# Substitutions in a nanobody modelled against a Leucobacter DUF3892 protein

The target, a DUF3892 domain-containing protein from Leucobacter: MMSIEITHVRYGSTPKSEQTISQVQWRDTASNASGEMGKHALIVWLESQKGAAFVGDGAARSSVDVVQASPKYVRARGSAAGAATLTELPEF

The starting nanobody (VHH): QVQLVESGGGLVQPRGSLRLSCAASGFDIEFAAISWYRQAPGKEREMVSTIFIFLGGTNYSDSVKGRFTISRDNAKNTVYLHMNSLKPEDTAVYYCNARLRDGNPWGQGTQVTVSS

The site on the target combines strand residues, including M2, I4, W26, D28, N32, A33 and M37, with a helical face bearing A41, V44, W45 and S48. Loops supply M1, A30, S31, Q49 and K50. In the starting complex, the binder's CDR2 lays F52, F54 and L55 across the largely hydrophobic surface of strands and helix, while F31 of CDR1 rests near the end of the helix. CDR3 brings R99 and R101 to the site.

Residues are numbered sequentially along each chain, not by an antibody scheme. Every structure and effect on binding here is computed rather than measured. Each mutant is built on the running best and compared with it.

## 1. L55→F and L100→M

Under the L55→F, L100→M variant, interaction with the target is predicted to be disfavoured. Binder L55, in CDR2, nestles among target I4, W26, M37 and W45, and phenylalanine meets the same residues. At CDR3 position 100, leucine and methionine alike only graze target M1 and M2. The unchanged contacts do not explain the loss, and neither substitution is kept.

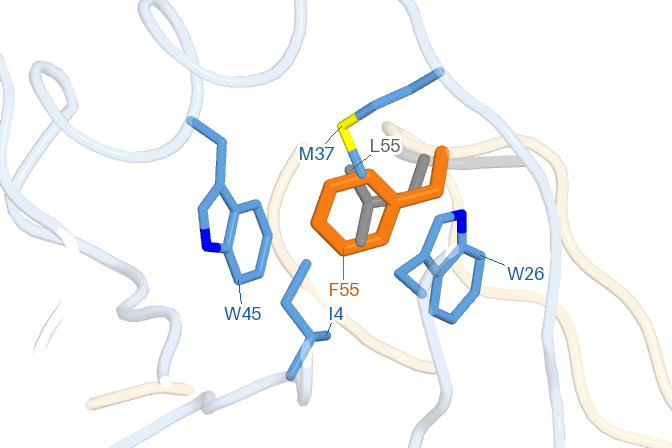
The L55→F substitution, with the old side chain in gray, the new one in orange and target I4, W26, M37 and W45 in blue. Dashes in these pictures mark polar contacts in a single prediction; a bond that most other predictions lack is treated as absent in the text.

## 2. L55→F

On its own, L55→F is a large predicted regression from the running best. The ring again reaches target I4, W26, M37 and W45, so no partner goes missing. A plausible reading is that a broad, rigid ring fits less comfortably than branched leucine among the present neighbours. The milder loss in mutant 1 hints that M100 offsets some of the cost.

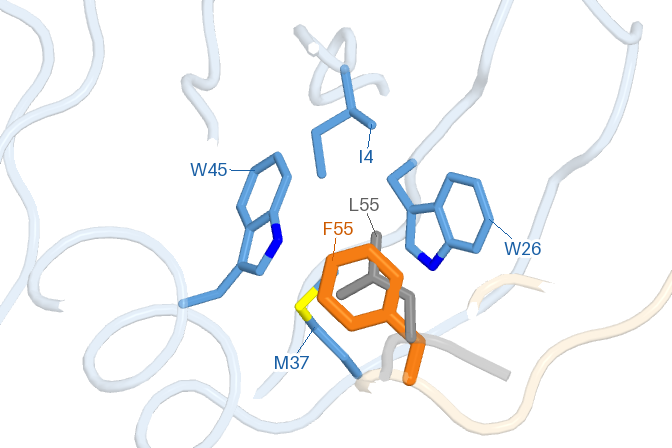
Binder L55→F beside target I4, W26, M37 and W45.

## 3. L100→M and D102→G

With L100→M and D102→G on the binder, predicted affinity increases relative to the running best. Position 100 still only brushes target M1 and M2, and position 102 makes no lasting contact before or after. Elsewhere, binder N59 moves its hydrogen bond from the backbone of target S31 to that of N32.

Glycine removes a negative charge and allows more backbone conformations, which may help CDR3 settle. The contacts offer no clear cause, however, and neither substitution can take the credit alone. Both are carried forward.

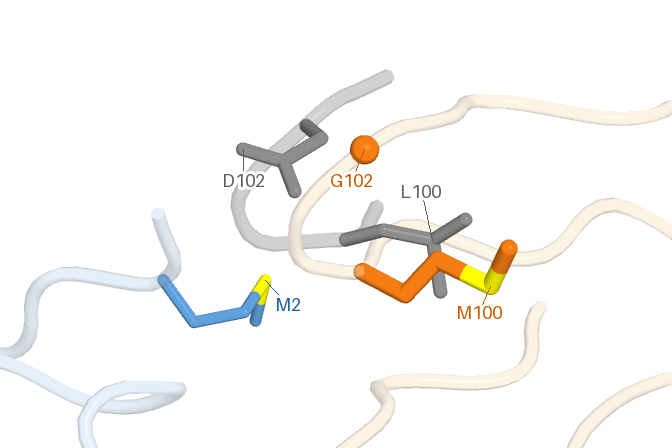
Binder L100→M and D102→G, shown with target M2.

## 4. L55→S

Under L55→S, interaction with the target is expected to be less favourable. Serine touches only target W26, giving up leucine's contacts with I4, M37 and W45. Binder F52 picks up W45 and binder F54 picks up M37, amid other small shifts, but this apparently falls short of compensating. A small polar side chain probably leaves the hydrophobic patch poorly covered, and L55 stays.

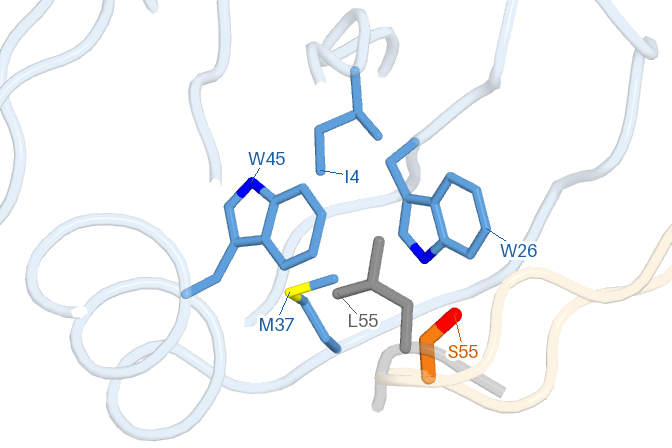
Binder L55→S facing target I4, W26, M37 and W45.

## 5. F52→D and G57→A

The CDR2 pair F52→D and G57→A marks a steep predicted regression, and the mutant cannot be placed on the target with confidence. Binder F52 lies against target M2, W26, D28 and A33, while G57 skims W26, A33 and S34. Aspartate would put a negative charge on a mostly nonpolar surface beside the target's own D28. Alanine could also strain a loop that relies on glycine. Either may be responsible, and both are discarded.

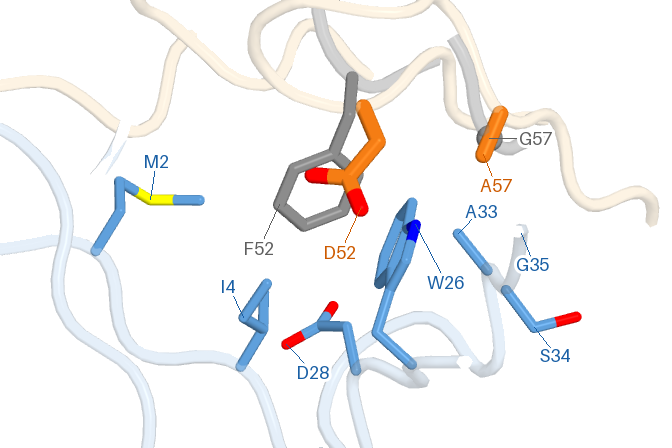
Binder F52→D and G57→A laid onto the earlier design's pose, near target M2, I4, W26, D28, A33, S34 and G35.

## 6. R99→Y

With R99→Y on the binder, predicted affinity falls far below the running best. R99 of CDR3 forms a salt bridge with target D28 and leans on M2, whereas the tyrosine mutant has no dependable modelled position. Tyrosine offers bulk but no positive charge, so the loss of the ion pair is a likely cause. Arginine is retained.

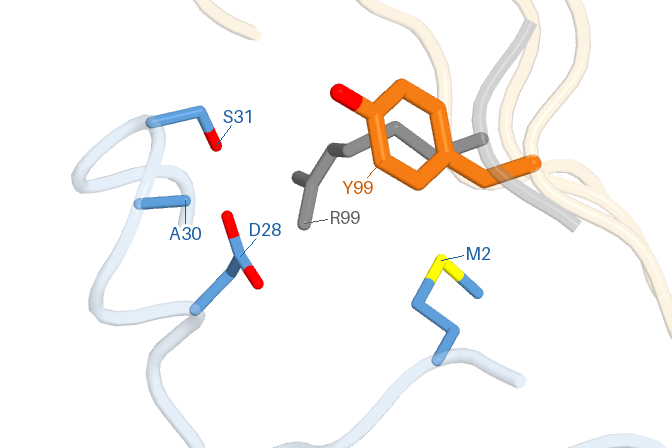
Binder R99→Y near target M2, D28, A30 and S31.

## 7. L55→F

Under L55→F, now combined with M100 and G102, interaction is predicted to be strongly disfavoured. Phenylalanine keeps leucine's partners, target I4, W26, M37 and W45, but binder F31 loses touch with target V44 and binder N59 with target S31. Accommodating the ring may nudge the rest of the interface. The altered CDR3 does not make it acceptable, and leucine remains.

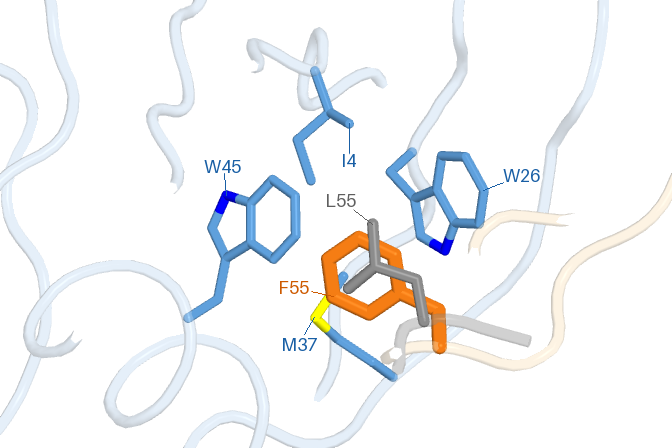
Binder L55→F among target I4, W26, M37 and W45.

## 8. R99→K and R101→Y

Together, R99→K and R101→Y are a large computed regression from the running best. Lysine preserves both the salt bridge to target D28 and the contact with M2. Binder R101 touches target M1 and K50 and hydrogen-bonds to the backbone of Q49, but tyrosine retains only K50. The hydrogen bond from binder N59 also returns from target N32 to S31.

A salt bridge alone is thus not enough. The cost could lie at 101, in lysine's smaller charged group, or in both, and the pair is dropped.

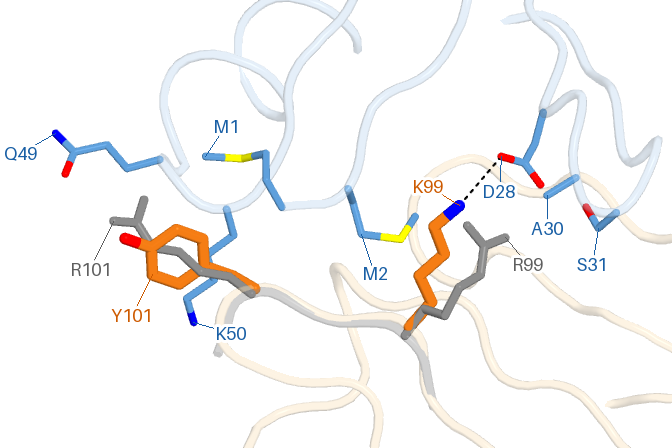
Binder R99→K and R101→Y with target M1, M2, D28, Q49 and K50.

## 9. R99→T and R101→K

With R99→T and R101→K on the binder, expected affinity decreases sharply. Here position 101 keeps its partners, as lysine reaches target M1, K50 and the Q49 backbone. Short, neutral threonine still touches target M2 but forms no salt bridge with D28, and binder N59 lets go of target N32. The missing ion pair is the likelier cause, though the substitutions are not separated. Neither is kept.

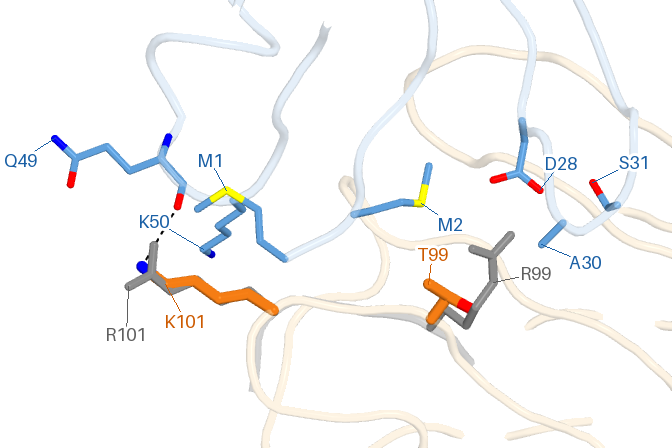
Binder R99→T and R101→K with target M1, M2, D28, Q49 and K50.

## 10. R99→H and R101→S

Under R99→H and R101→S, the modelled interaction is heavily disfavoured. Histidine, shorter than arginine and mostly uncharged at neutral pH, loses the bridge to target D28 and scarcely reaches M2. Serine holds on to target K50 but not M1 or the Q49 backbone. CDR3 appears to lose reach and charge together, so both arginines stay.

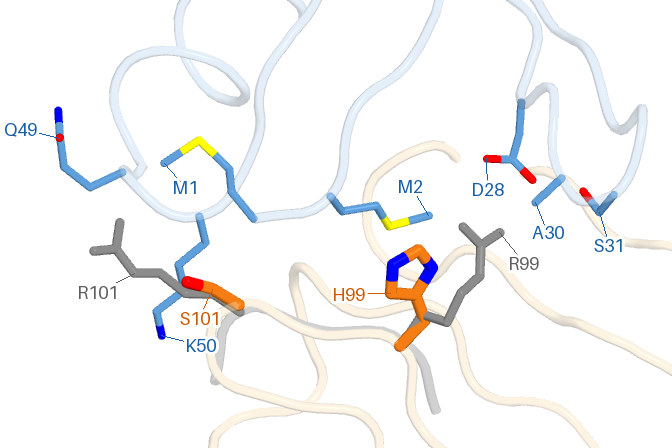
Binder R99→H and R101→S with target M1, M2, D28, Q49 and K50.

## 11. T50→Y

T50→Y, in CDR2, is a major predicted regression from the running best. Threonine rests against target S31, and tyrosine extends to target A33 as well. Meanwhile binder N59 loses its packing with target S31 and N32 and its hydrogen bond to the N32 backbone. The ring seems to gain its contact by displacing a useful neighbour, and T50 is retained.

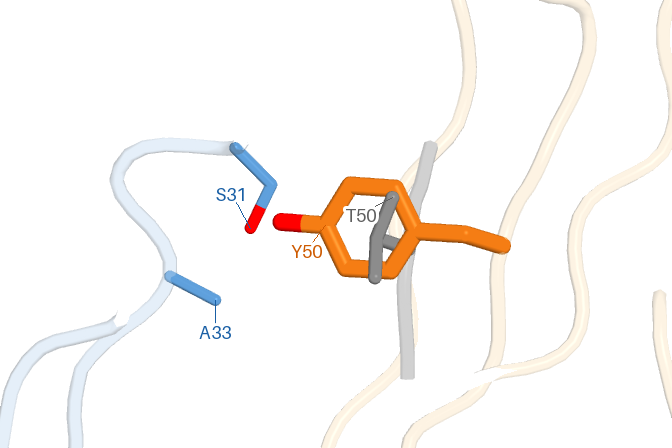
Binder T50→Y beside target S31 and A33.

## 12. F52→L

With F52→L on the binder, predicted affinity rises above the running best. Leucine keeps phenylalanine's contacts with target M2, W26 and D28 and relinquishes target A33. Binder R99 gains packing against target A30, while binder F31 leaves target V44 and binder N59 loses its S31 contact and its hydrogen bond to N32.

The gain therefore comes without a broader set of contacts. A smaller side chain that is still hydrophobic may let CDR2 seat more easily on the strands. L52 joins M100 and G102 in the running best.

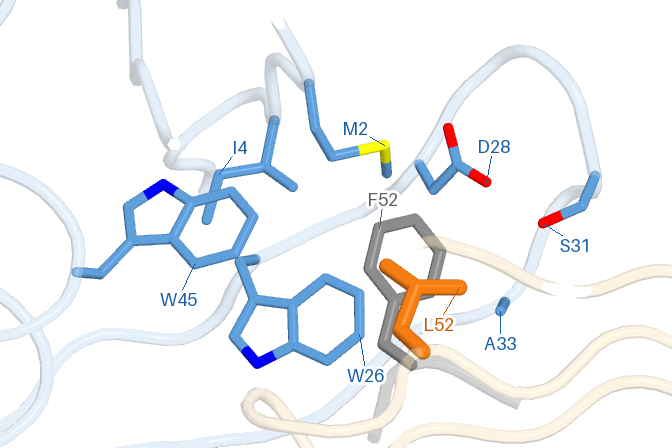
Binder F52→L with target M2, I4, W26, D28, S31, A33 and W45.

## 13. L55→F

Under L55→F, this time alongside L52, interaction with the target is predicted to be essentially unaffected. The ring meets target I4, W26, M37 and W45 as leucine does, while binder F54 adds target M37 and binder N59 regains target S31. Positions 52 and 55 both lean on target W26, so shrinking one may leave room for a ring at the other. With no advantage predicted, L55 stays.

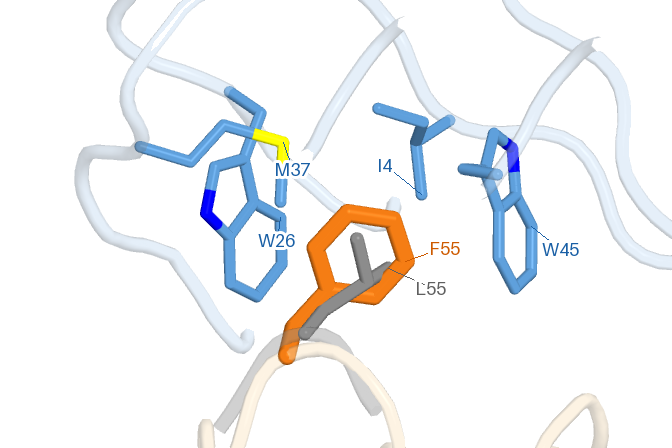
Binder L55→F against target I4, W26, M37 and W45.

## 14. A32→V

A32→V, in the binder's CDR1, is a predicted step back from the running best. Neither side chain holds a stable contact with the target, and adjacent binder F31 actually regains target V44. The contacts leave the loss unexplained, although a branched side chain could disturb the loop's own packing. Alanine remains.

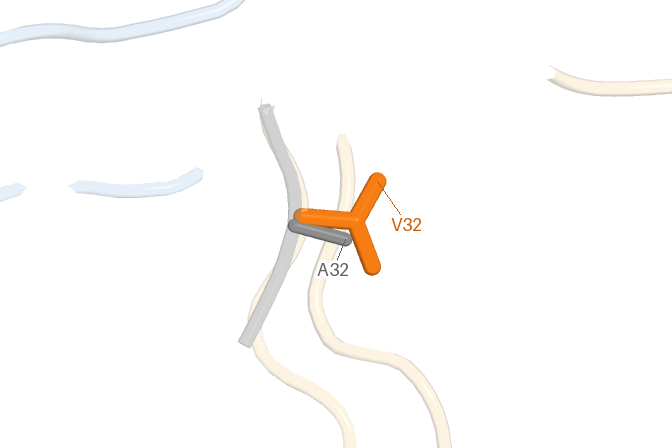
Binder A32→V, with no target residue close enough to be drawn.

## 15. R99→L

With R99→L on the binder, computed affinity drops steeply, and no reliable binding arrangement emerges. Arginine pairs with target D28 and lies against A30. Leucine can mimic part of its hydrocarbon stem but none of its charge. As with tyrosine, the result suggests that this position needs a partner for the target's carboxylate, and R99 is kept.

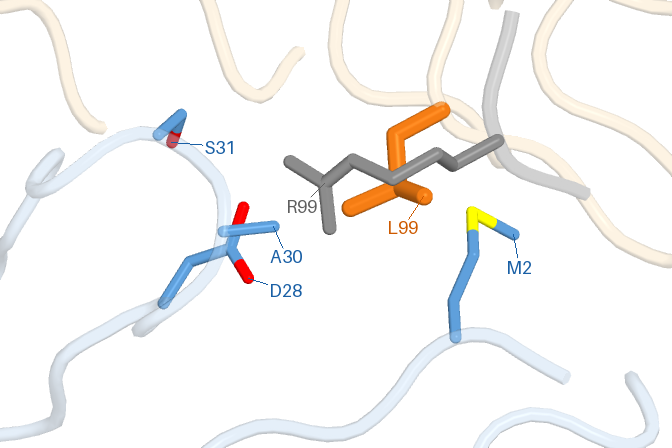
Binder R99→L near target M2, D28, A30 and S31.

## 16. R99→H and R101→H

Under R99→H and R101→H, interaction is expected to be far less favourable. H99 gives up target D28 and A30 and only brushes M1 and M2. H101 keeps target K50 but loses M1. Binder N59 gains a hydrogen bond to the target S31 backbone, which apparently cannot make up for the shortened, largely neutral side chains. Neither histidine is adopted.

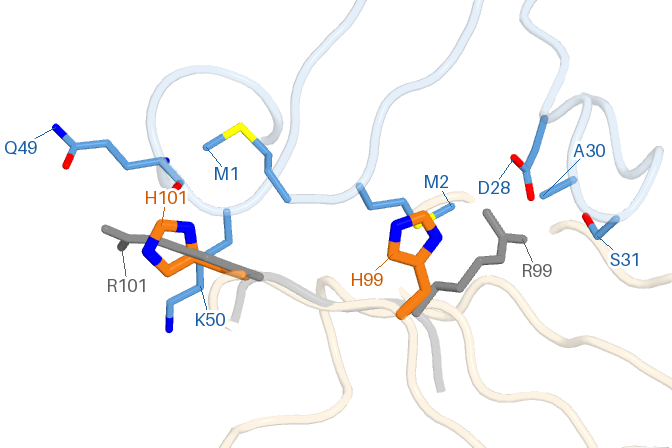
Binder R99→H and R101→H with target M1, M2, D28, A30 and K50.

## 17. R99→Y and R101→F

R99→Y with R101→F amounts to a large predicted regression from the running best. Tyrosine exchanges target D28 and A30 for packing on M2 and a hydrogen bond to the M1 backbone. Phenylalanine preserves the contacts of R101 with target M1 and K50. Neutral contacts seem a poor replacement for the salt bridge, though the share due to F101 is unknown. The pair is set aside.

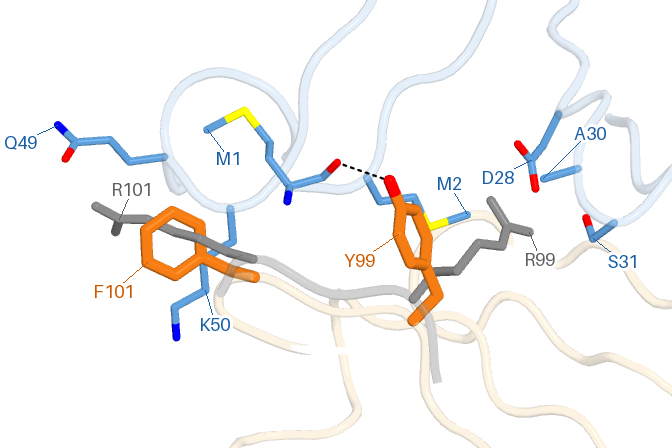
Binder R99→Y and R101→F with target M1, M2, D28, A30 and K50.

## 18. T58→H

With T58→H on the binder, predicted affinity decreases relative to the running best. This CDR2 position only grazes target A33 with either side chain, and binder N59 gains a hydrogen bond to the target S31 backbone. Nothing in these contacts accounts for the decline, and threonine stays.

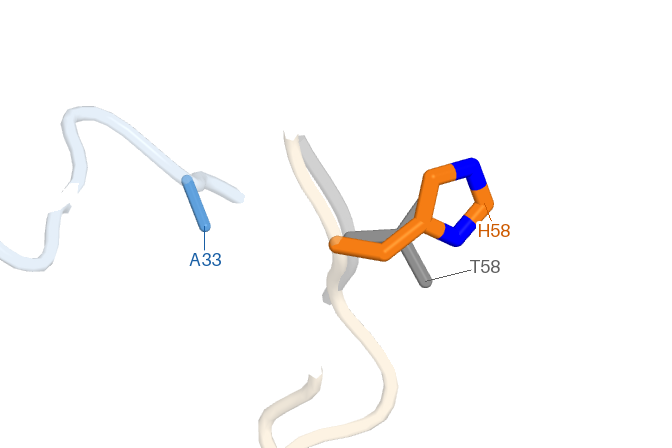
Binder T58→H beside target A33.

## The resulting design and the demands of the site

The best design overall is mutant 12, which carries F52→L, L100→M and D102→G. Its interface is modelled with confidence, and it is predicted to bind far better than the starting nanobody.

Its sequence: QVQLVESGGGLVQPRGSLRLSCAASGFDIEFAAISWYRQAPGKEREMVSTILIFLGGTNYSDSVKGRFTISRDNAKNTVYLHMNSLKPEDTAVYYCNARMRGGNPWGQGTQVTVSS

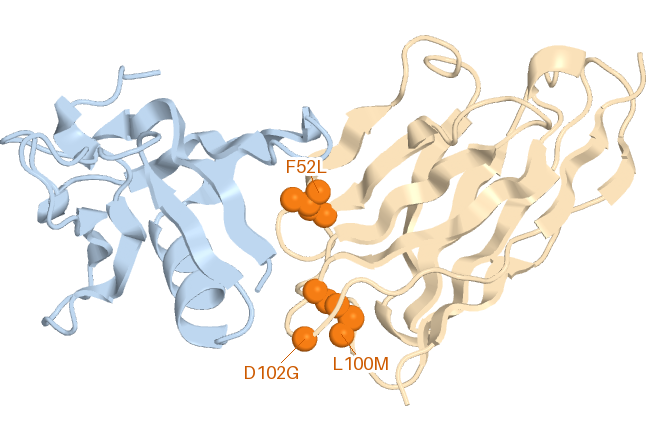
The whole final complex, with the target in pale blue, the binder in pale orange and the side chains that differ from the start as orange spheres.

The predictions favour hydrophobic side chains of moderate size over the target's W26 patch. Binder L52 covers target M2, W26 and D28, and L55 covers I4, W26, M37 and W45. Serine at 55 is disfavoured, and phenylalanine is tolerated there only alongside L52. Binder F31 and F54 cover the target helix, though neither is varied here.

They also favour arginine at binder position 99, paired with target D28. Every replacement fares far worse, including a lysine that keeps the salt bridge but arrives with Y101. R101, against target M1 and K50, is the safest choice at its position, although it is never changed alone. M100 and G102 are favoured as a pair despite making little contact.

The modelling argues against removing the charge at 99, combining aspartate at 52 with alanine at 57, and enlarging binder T50, A32 or T58 as tried here. Across this site, it favours a comfortable hydrophobic fit and a well-placed arginine over added bulk or extra contacts.